User: The target is a DUF1488 domain-containing protein from Hyphomicrobiales, and the binder is a nanobody.

Target sequence: MMAISFPNTSRSYDPLKRCVRFWGYDSTFEISFYLAEDALQKFSPQPQMDEAVSLSVFDGNRKRIERAAHAAYERQRRSFYMLSKADF

Starting nanobody: QVQLQESGGGLVQAGGSLRLSCAVSGSIFNINLMGWYRQAPGKQREFVASITSGGSTNYRDSVKGRFTISRDNAKNTVYLQMNSLKPEDTAVYYCNAEKKKGRRSPDADDYWGQGTQVTVSS

A model of the two together, with the target as the first chain:
């Protein structure tokens, strides 16, 4: 039985934090995830990581990102995670 | 409306310590995440540390074991204890608060302080 799911496929880019935000759910609890730019660069090295590129790279790697988010949640239950290249 | 005021920055020699404070005022309900970011001249702002309302923390790898984020709910204040400071830690440090807009919203309201300068000399 999976403890966390990702039914909300929304995501948003934060230019000051340089990350992509997305969410998972454990029953009614919302779990916040941030994907750092260094992970995006690991997936697809780019000279610039503006919003459009960051979201495109995120969308192309969503399954991989959600697996890492699931693994992080299973290791330690928190309500917030900052995923970096080290988590891939 | 949330207002953030940083303090505690200054000049310190390498190996020294500083403690930053971020006082939070205004409409503070639904603030789910507080954090510290830093920006050195000519560089982009980068994540340093964060703490949730429940006390869970995250750190940038380069500061793990040297920096500690904490919060005092009675004072509505978030702290960053900075030990074993290095010249590479020199930056303006910004406090950040995220206020959740909705249950499944991709958006959050972000609030930033004006920043406090930390300078680490060798």
């Amino acid at each position: 039985m999976m403890a966390i799911s990702f039914p909300n496929t929304s995501r948003s880019y934060d230019p000051l934090k340089r990350c992509v935000r997305f969410w998972g759910y454990d029953s009614t609890f919302e779990i916040s995830f941030y994907l750092a730019e260094d992970a995006l660069q690991k997936f697809s090295p780019q000279p610039q990581m503006d919003e459009a590129v960051s979201l495109s790279v995120f969308d192309g790697n969503r399954k991989r990102i959600e697996r890492a988010a699931h693994a992080a949640y299973e290791r330690q239950r928190r309500s917030f995670y900052m995923l970096s290249k080290a988590d891939f | 409306q949330v207002q953030l005021q940083e303090s505690g920055g200054g000049l310190v020699q390498a190996g020294g310590s500083l403690r930053l404070s971020c006082a939070v005022s205004g409409s503070i309900f639904n603030i789910n995440l507080m954090g510290w970011y830093r920006q050195a001249p000519g560089k982009q702002r980068e994540f340093v540390a964060s703490i949730t309302s429940g006390g869970s923390t995250n750190y940038r790898d380069s500061v793990k074991g040297r920096f500690t984020i904490s919060r005092d709910n009675a004072k509505n204040t978030v702290y960053l204890q900075m030990n074993s400071l290095k010249p590479e830690d020199t930056a303006v440090y910004y406090c950040n608060a995220e206020k959740k807009k909705g249950r499944r919203s991709p958006d959050a309201d972000d609030y930033w302080g004006q920043g406090t300068q930390v300078t680490v000399s060798s």

How does this design sit on the target?

Reply: The predictions don't settle on a placement for it. All structures and effects here, including how the interface is judged, are computed rather than measured. Residues are numbered sequentially along each chain, not by an antibody scheme. Each mutant is built on and compared with the template, the best design so far.

User: What does p.Asn58Ala do in the nanobody's CDR2?

Reply: It is predicted to be tolerated, with little change. The nanobody's position is uncertain with either the amide or the methyl group, so no contact can be assigned. The template keeps Asn58.

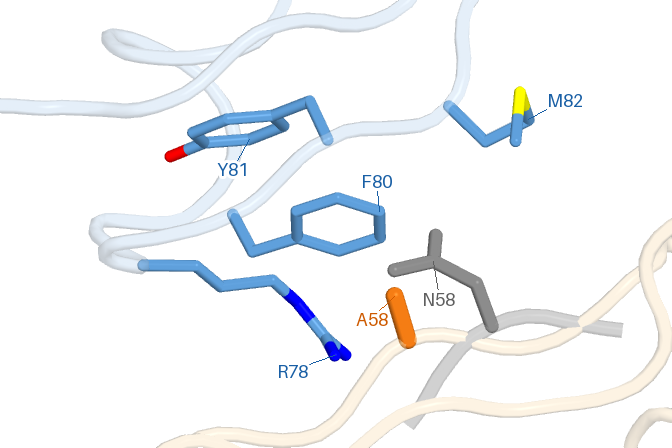
p.Asn58Ala, with the old side chain in gray, the new one in orange and target Arg78, Phe80, Tyr81 and Met82 in blue. The close-ups each come from a single predicted structure, whose polar contacts are dashed; the discussion ignores those that don't recur across predictions.

User: And p.Ser56Leu, in the same loop?

Reply: Predicted affinity decreases. A small hydroxyl gives way to a larger hydrophobic group, but neither version docks reliably, so the cause is unclear. Ser56 stays.

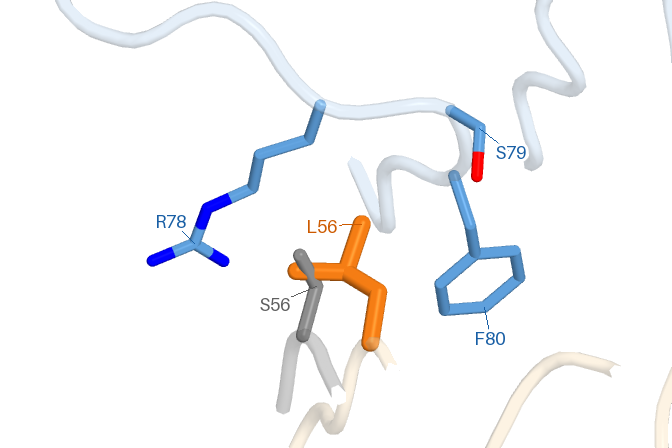
p.Ser56Leu, shown with target Arg78, Ser79 and Phe80.

User: What about p.Leu33Phe in CDR1?

Reply: This mutation is predicted to be damaging. The aromatic ring brings no settled binding mode, leaving no contacts to explain the result. Leu33 is retained.

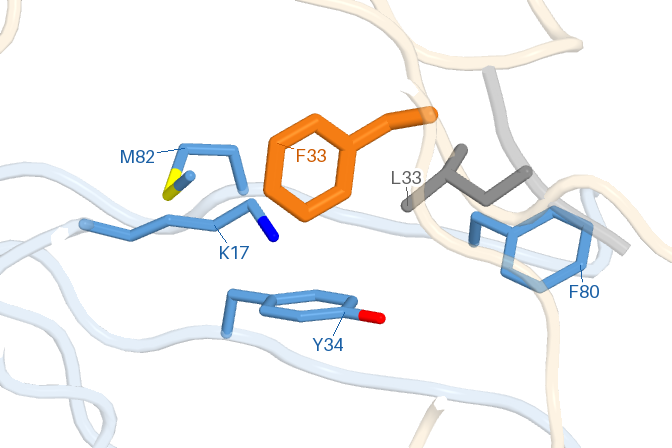
p.Leu33Phe, shown with target Lys17, Tyr34, Phe80 and Met82.

User: How does p.Leu33Trp fare?

Reply: Predicted affinity decreases here too, and the placement remains unresolved. Two aromatics faring worse than leucine suggests limited room, though no structure confirms it. The template is unchanged.

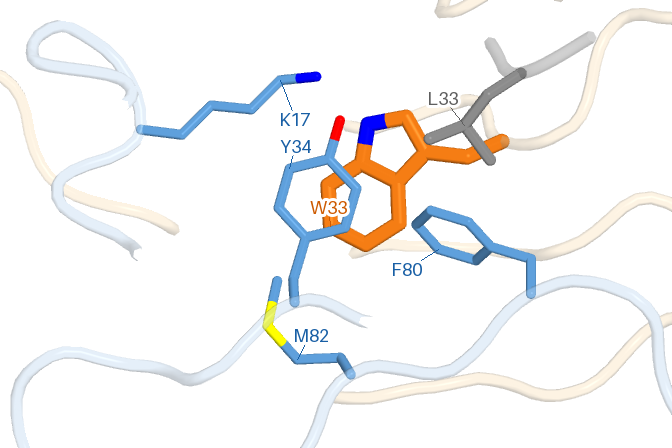
p.Leu33Trp, shown with target Lys17, Tyr34, Phe80 and Met82.

User: What happens with p.Glu98Asn in CDR3?

Reply: The mutant is predicted to be damaging. It shortens the side chain and removes a negative charge, but without a dependable complex neither change can be tied to a target partner. Glu98 stays.

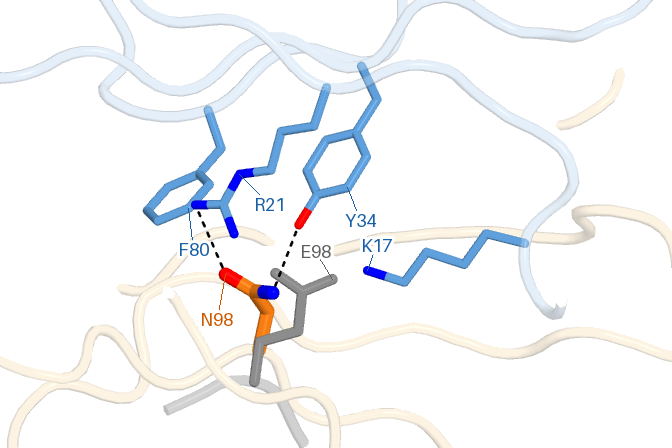
p.Glu98Asn, shown with target Lys17, Arg21, Tyr34 and Phe80.

User: And p.Pro106Glu, further along CDR3?

Reply: Predicted affinity increases greatly. The previously unplaced nanobody now takes a defined position, with Glu106 lying against Trp23 on a target strand. Removing proline's backbone constraint may let CDR3 adopt a fitting shape, while glutamate offers methylene groups to the indole ring and a carboxylate to polar neighbors. These effects can't be separated. This mutant becomes the template.

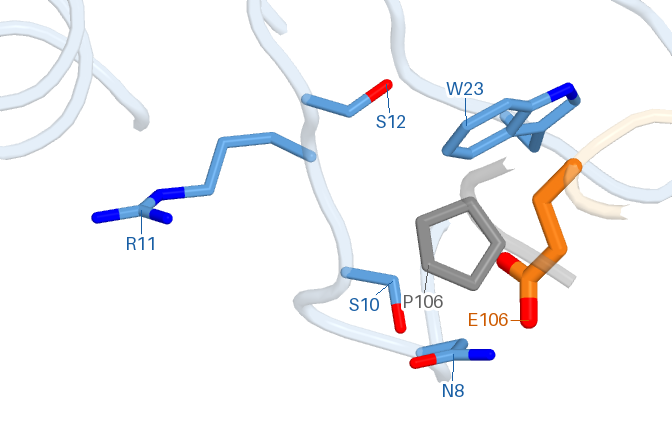
p.Pro106Glu, shown with target Asn8, Ser10, Arg11, Ser12 and Trp23.

User: What does p.Ala108Gln do in that loop?

Reply: It is predicted to be tolerated, with no clear gain. Ala108 only grazes target Arg21, and glutamine brushes both Arg21 and Tyr34. The nanobody also shifts: its Asn32 meets target Phe80 and its Leu33 meets Lys17 and Tyr34, while its Gln44 and Phe47 lose target Arg18 and Met82, respectively. The gains and losses seem to cancel, and the template keeps alanine.

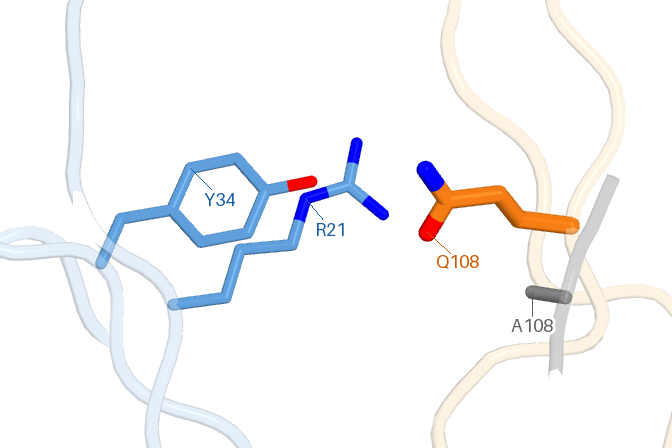
p.Ala108Gln, shown with target Arg21 and Tyr34.

User: How about p.Thr57Pro in CDR2?

Reply: Predicted affinity holds about level. Residue 57 hydrogen-bonds to target Arg78 through its backbone in both versions, which probably explains why even proline fits. Thr57 stays.

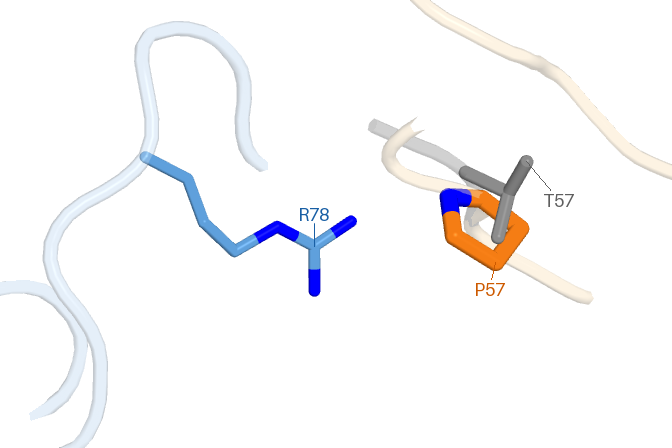
p.Thr57Pro, shown with target Arg78.

User: What is the effect of p.Glu98Asp?

Reply: It is predicted to be severely damaging. The template's Glu98 forms salt bridges with target Lys17 and Arg21 and a hydrogen bond with Tyr34. With aspartate, the complex is no longer well defined. The charge is the same but the side chain is a methylene shorter, so reach appears essential, consistent with the earlier result for the similarly short asparagine. Glu98 is kept.

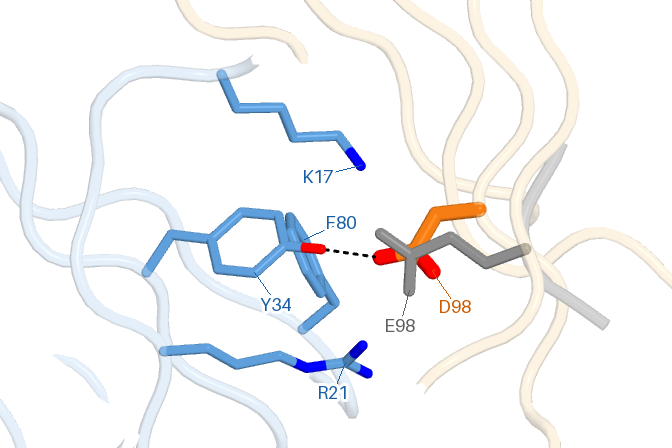
p.Glu98Asp, shown with target Lys17, Arg21, Tyr34 and Phe80.

User: And p.Ser50Gly, at the start of CDR2?

Reply: This one is predicted to be advantageous. Serine and glycine both make only glancing contact with target Phe80, so the differences lie elsewhere. Nanobody Leu33 now rests against target Tyr34 and Thr52 against Phe80, although Ser105 loses hydrogen bonds to target Trp23 and Ser32. Removing the side chain may let its neighbors settle closer to the aromatic rings. Gly50 joins the template.

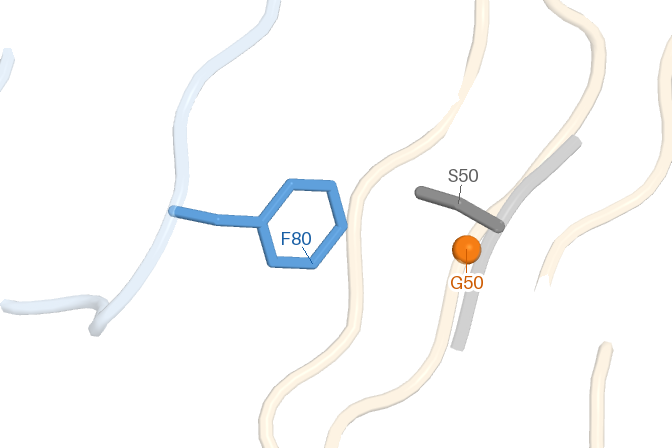
p.Ser50Gly, shown with target Phe80.

User: What about p.Lys101Val in CDR3?

Reply: Predicted affinity is essentially unchanged. Neither side chain has a lasting contact with the target, and the loss of a hydrogen bond between nanobody Glu106 and target Asn8 carries no evident cost. The template keeps Lys101.

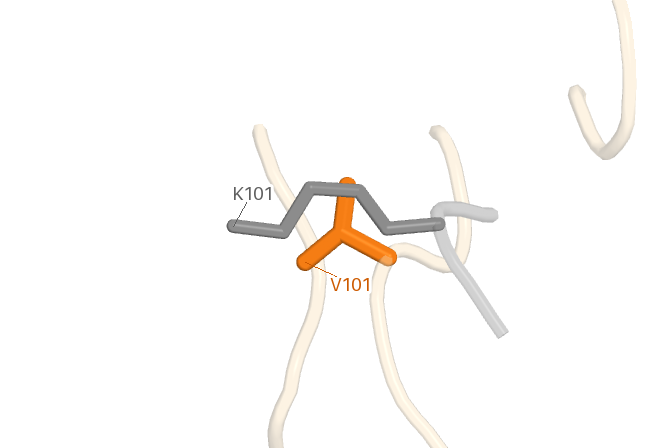
p.Lys101Val, with no target residue near enough to be drawn.

User: How does p.Leu33Tyr fare?

Reply: Predicted affinity decreases sharply. Leu33 nestles against target Tyr34 and Phe80, whereas the tyrosine mutant can't be placed reliably. Taken with phenylalanine and tryptophan, this suggests that the spot suits a compact aliphatic group better than a bulky, rigid ring. Leu33 stays.

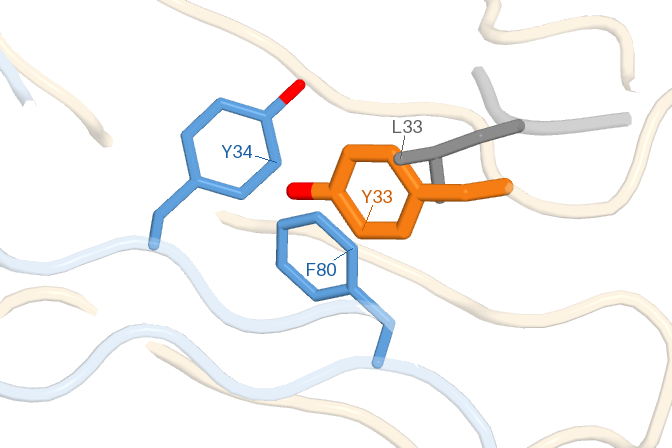
p.Leu33Tyr, shown with target Tyr34 and Phe80.

User: What does p.Thr52Ser do in CDR2?

Reply: It is predicted to be advantageous. Like threonine, serine lies against target Phe80, but it adds a hydrogen bond to Ser79 in the adjoining target loop. Losing the methyl group plausibly frees the hydroxyl to turn toward that partner. Ser52 is carried forward.

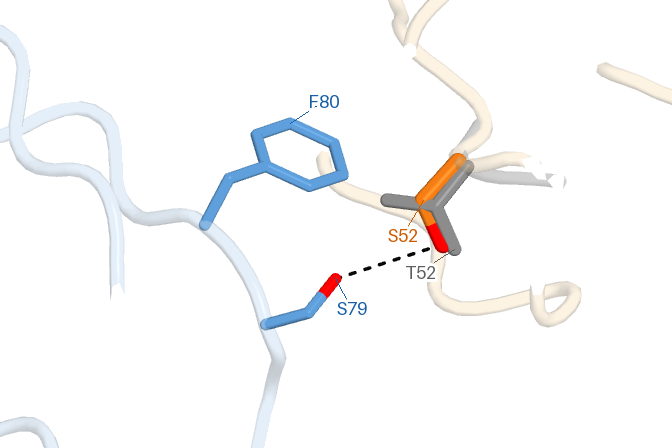
p.Thr52Ser, shown with target Ser79 and Phe80.

User: And p.Ser52Tyr at that position?

Reply: Predicted affinity decreases. Tyrosine presses against target Ser79 and Phe80 but loses the hydrogen bond to Ser79. A small, well-placed hydroxyl seems worth more here than a larger surface, and the template keeps serine.

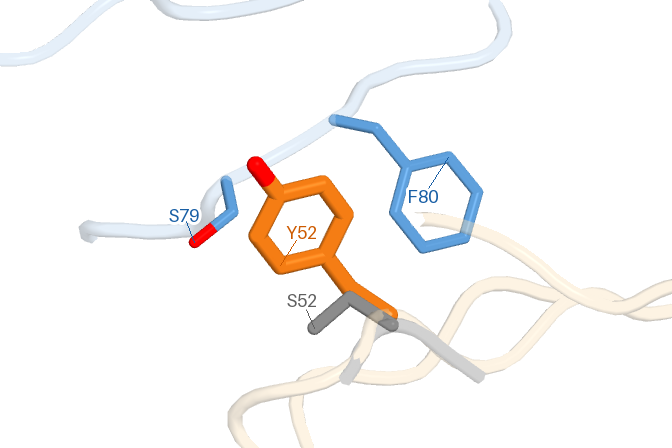
p.Ser52Tyr, shown with target Ser79 and Phe80.

User: What happens with p.Asn96Ala, at the base of CDR3?

Reply: The mutation is predicted to be damaging. Asn96 hydrogen-bonds to target Lys17, while alanine makes no persistent contact. The amide probably helps satisfy the lysine's charged tip, which a methyl group cannot do. Asn96 remains.

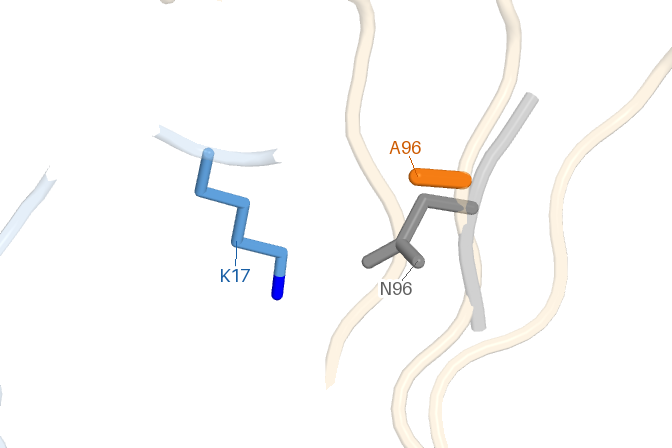
p.Asn96Ala, shown with target Lys17.

User: How about p.Ser105Trp in CDR3?

Reply: Predicted affinity decreases. Ser105 hydrogen-bonds to target Glu30 through both backbone and side chain. Tryptophan gives up those bonds and spreads across target Asn8, Trp23, Tyr25 and Glu30. Nanobody Lys100 gains a salt bridge to Glu30, and Glu106 a hydrogen bond to target Ser10, but these apparently don't make up for the serine's close polar fit. Ser105 is retained.

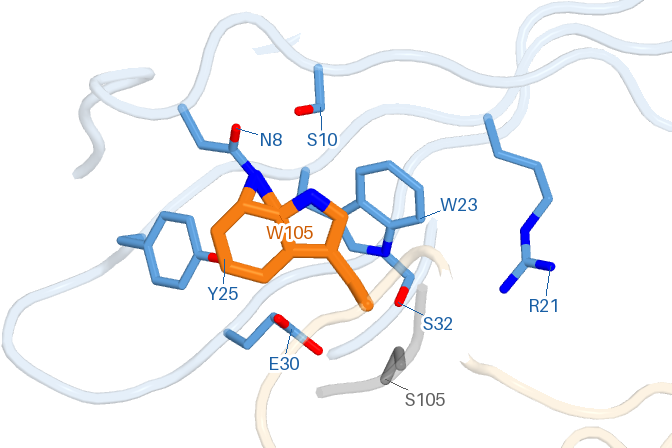
p.Ser105Trp, shown with target Asn8, Ser10, Arg21, Trp23, Tyr25, Glu30 and Ser32.

User: What does p.Thr57Gln do?

Reply: It is predicted to be tolerated, about equal to the template. The backbone hydrogen bond to target Arg78 persists, as it does with proline. Nanobody Lys64 is no longer close to that like-charged arginine, but no clear benefit follows. Thr57 stays.

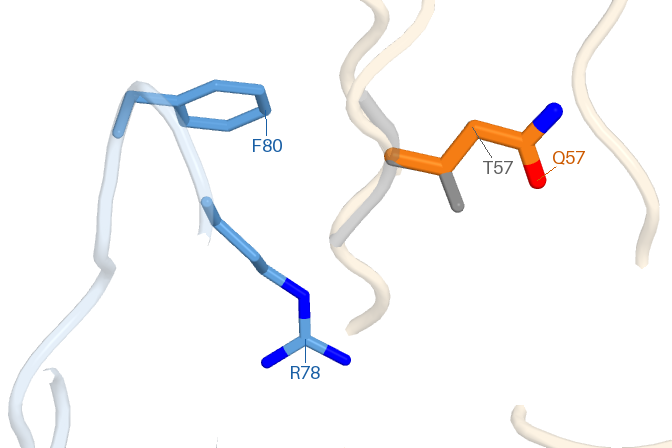
p.Thr57Gln, shown with target Arg78 and Phe80.

User: And p.Ala108Gln on the current template?

Reply: This time predicted affinity increases. Ala108 has no regular partner here, whereas glutamine hydrogen-bonds to target Arg21. Nanobody Lys100 also gains a salt bridge to target Glu30, and Ser105 gains a hydrogen bond to Asn8 and contact with Trp23. The same mutation made little difference before Gly50 and Ser52 were present, so its value seems to depend on how the nanobody is seated. Gln108 enters the template.

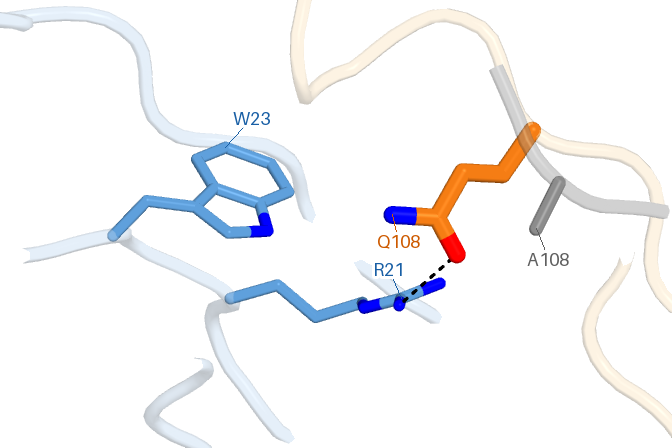
p.Ala108Gln, shown with target Arg21 and Trp23.

User: What about p.Gly50Asp?

Reply: It is predicted to be highly damaging. Where glycine hardly reaches target Phe80, aspartate sits against the ring. Nanobody Ser56 loses its hydrogen bond to the backbone of target Ser79 and leans on Arg78, while Asn58 trades contact with Arg78 for Met82. Ser105 also loses its bond to target Asn8. A carboxylate beside a hydrophobic ring is probably costly, and the added bulk may displace CDR2. Gly50 stays.

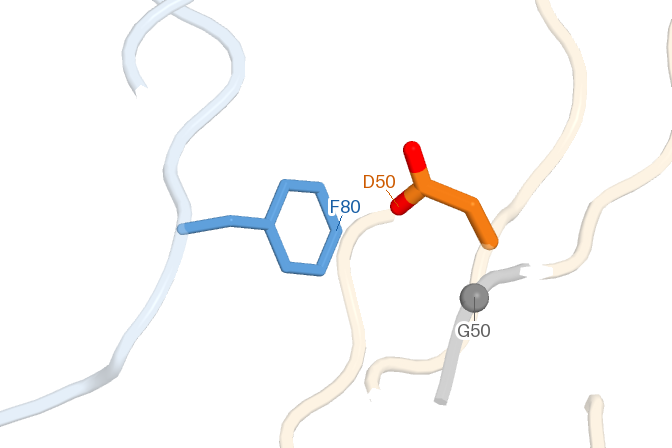
p.Gly50Asp, shown with target Phe80.

User: Which design is best overall?

Reply: The one carrying p.Ser50Gly + p.Thr52Ser + p.Pro106Glu + p.Ala108Gln. Its predicted affinity is far higher than the starting design's, and its modelled interface is well defined.

Final nanobody: QVQLQESGGGLVQAGGSLRLSCAVSGSIFNINLMGWYRQAPGKQREFVAGISSGGSTNYRDSVKGRFTISRDNAKNTVYLQMNSLKPEDTAVYYCNAEKKKGRRSEDQDDYWGQGTQVTVSS

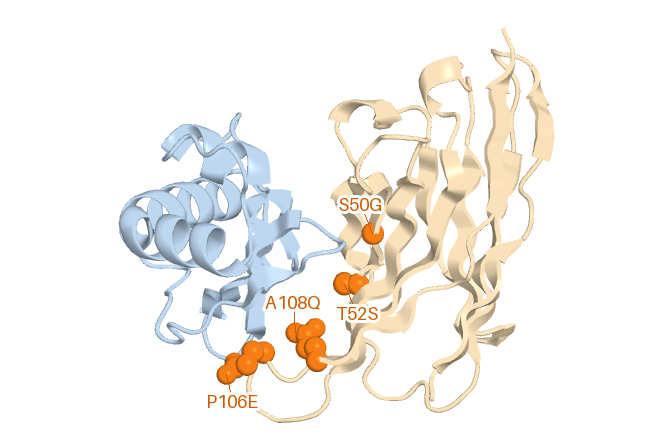
The final complex, with the target in pale blue, the nanobody in pale orange and the side chains that differ from the start as orange spheres.

User: What does this target want from a binder?

Reply: The predictions favor acidic and polar partners for the target's Lys17 and Arg21. Nanobody Glu98 bridges both and bonds to Tyr34, and it seems to need its full length. Asp110 also pairs with both basic residues, while the amides of Asn96 and Gln108 bond to Lys17 and Arg21, respectively. Framework residues Tyr37, Gln44 and Trp112 rest against the target's Leu16 to Arg18 stretch.

Around target Tyr34 and Phe80, the predictions favor modest side chains: leucine at nanobody position 33, glycine at 50 and serine at 52. Ser56, the backbone of residue 57 and Asn58 hydrogen-bond along target Arg78 to Phe80, and Phe47 covers Met82.

Near target Trp23, they favor glutamate over proline at 106, the largest single gain, and a small polar serine at 105, which bonds to target Asn8, Tyr25 and Glu30. Nanobody Lys100 supplies a further partner for Glu30.

Positions 57 and 101 accept the substitutions tried. The predictions argue against aromatics at 33, 52 and 105, aspartate at 50, shorter side chains at 98, loss of the amide at 96 and, from an uncertain complex, leucine at 56.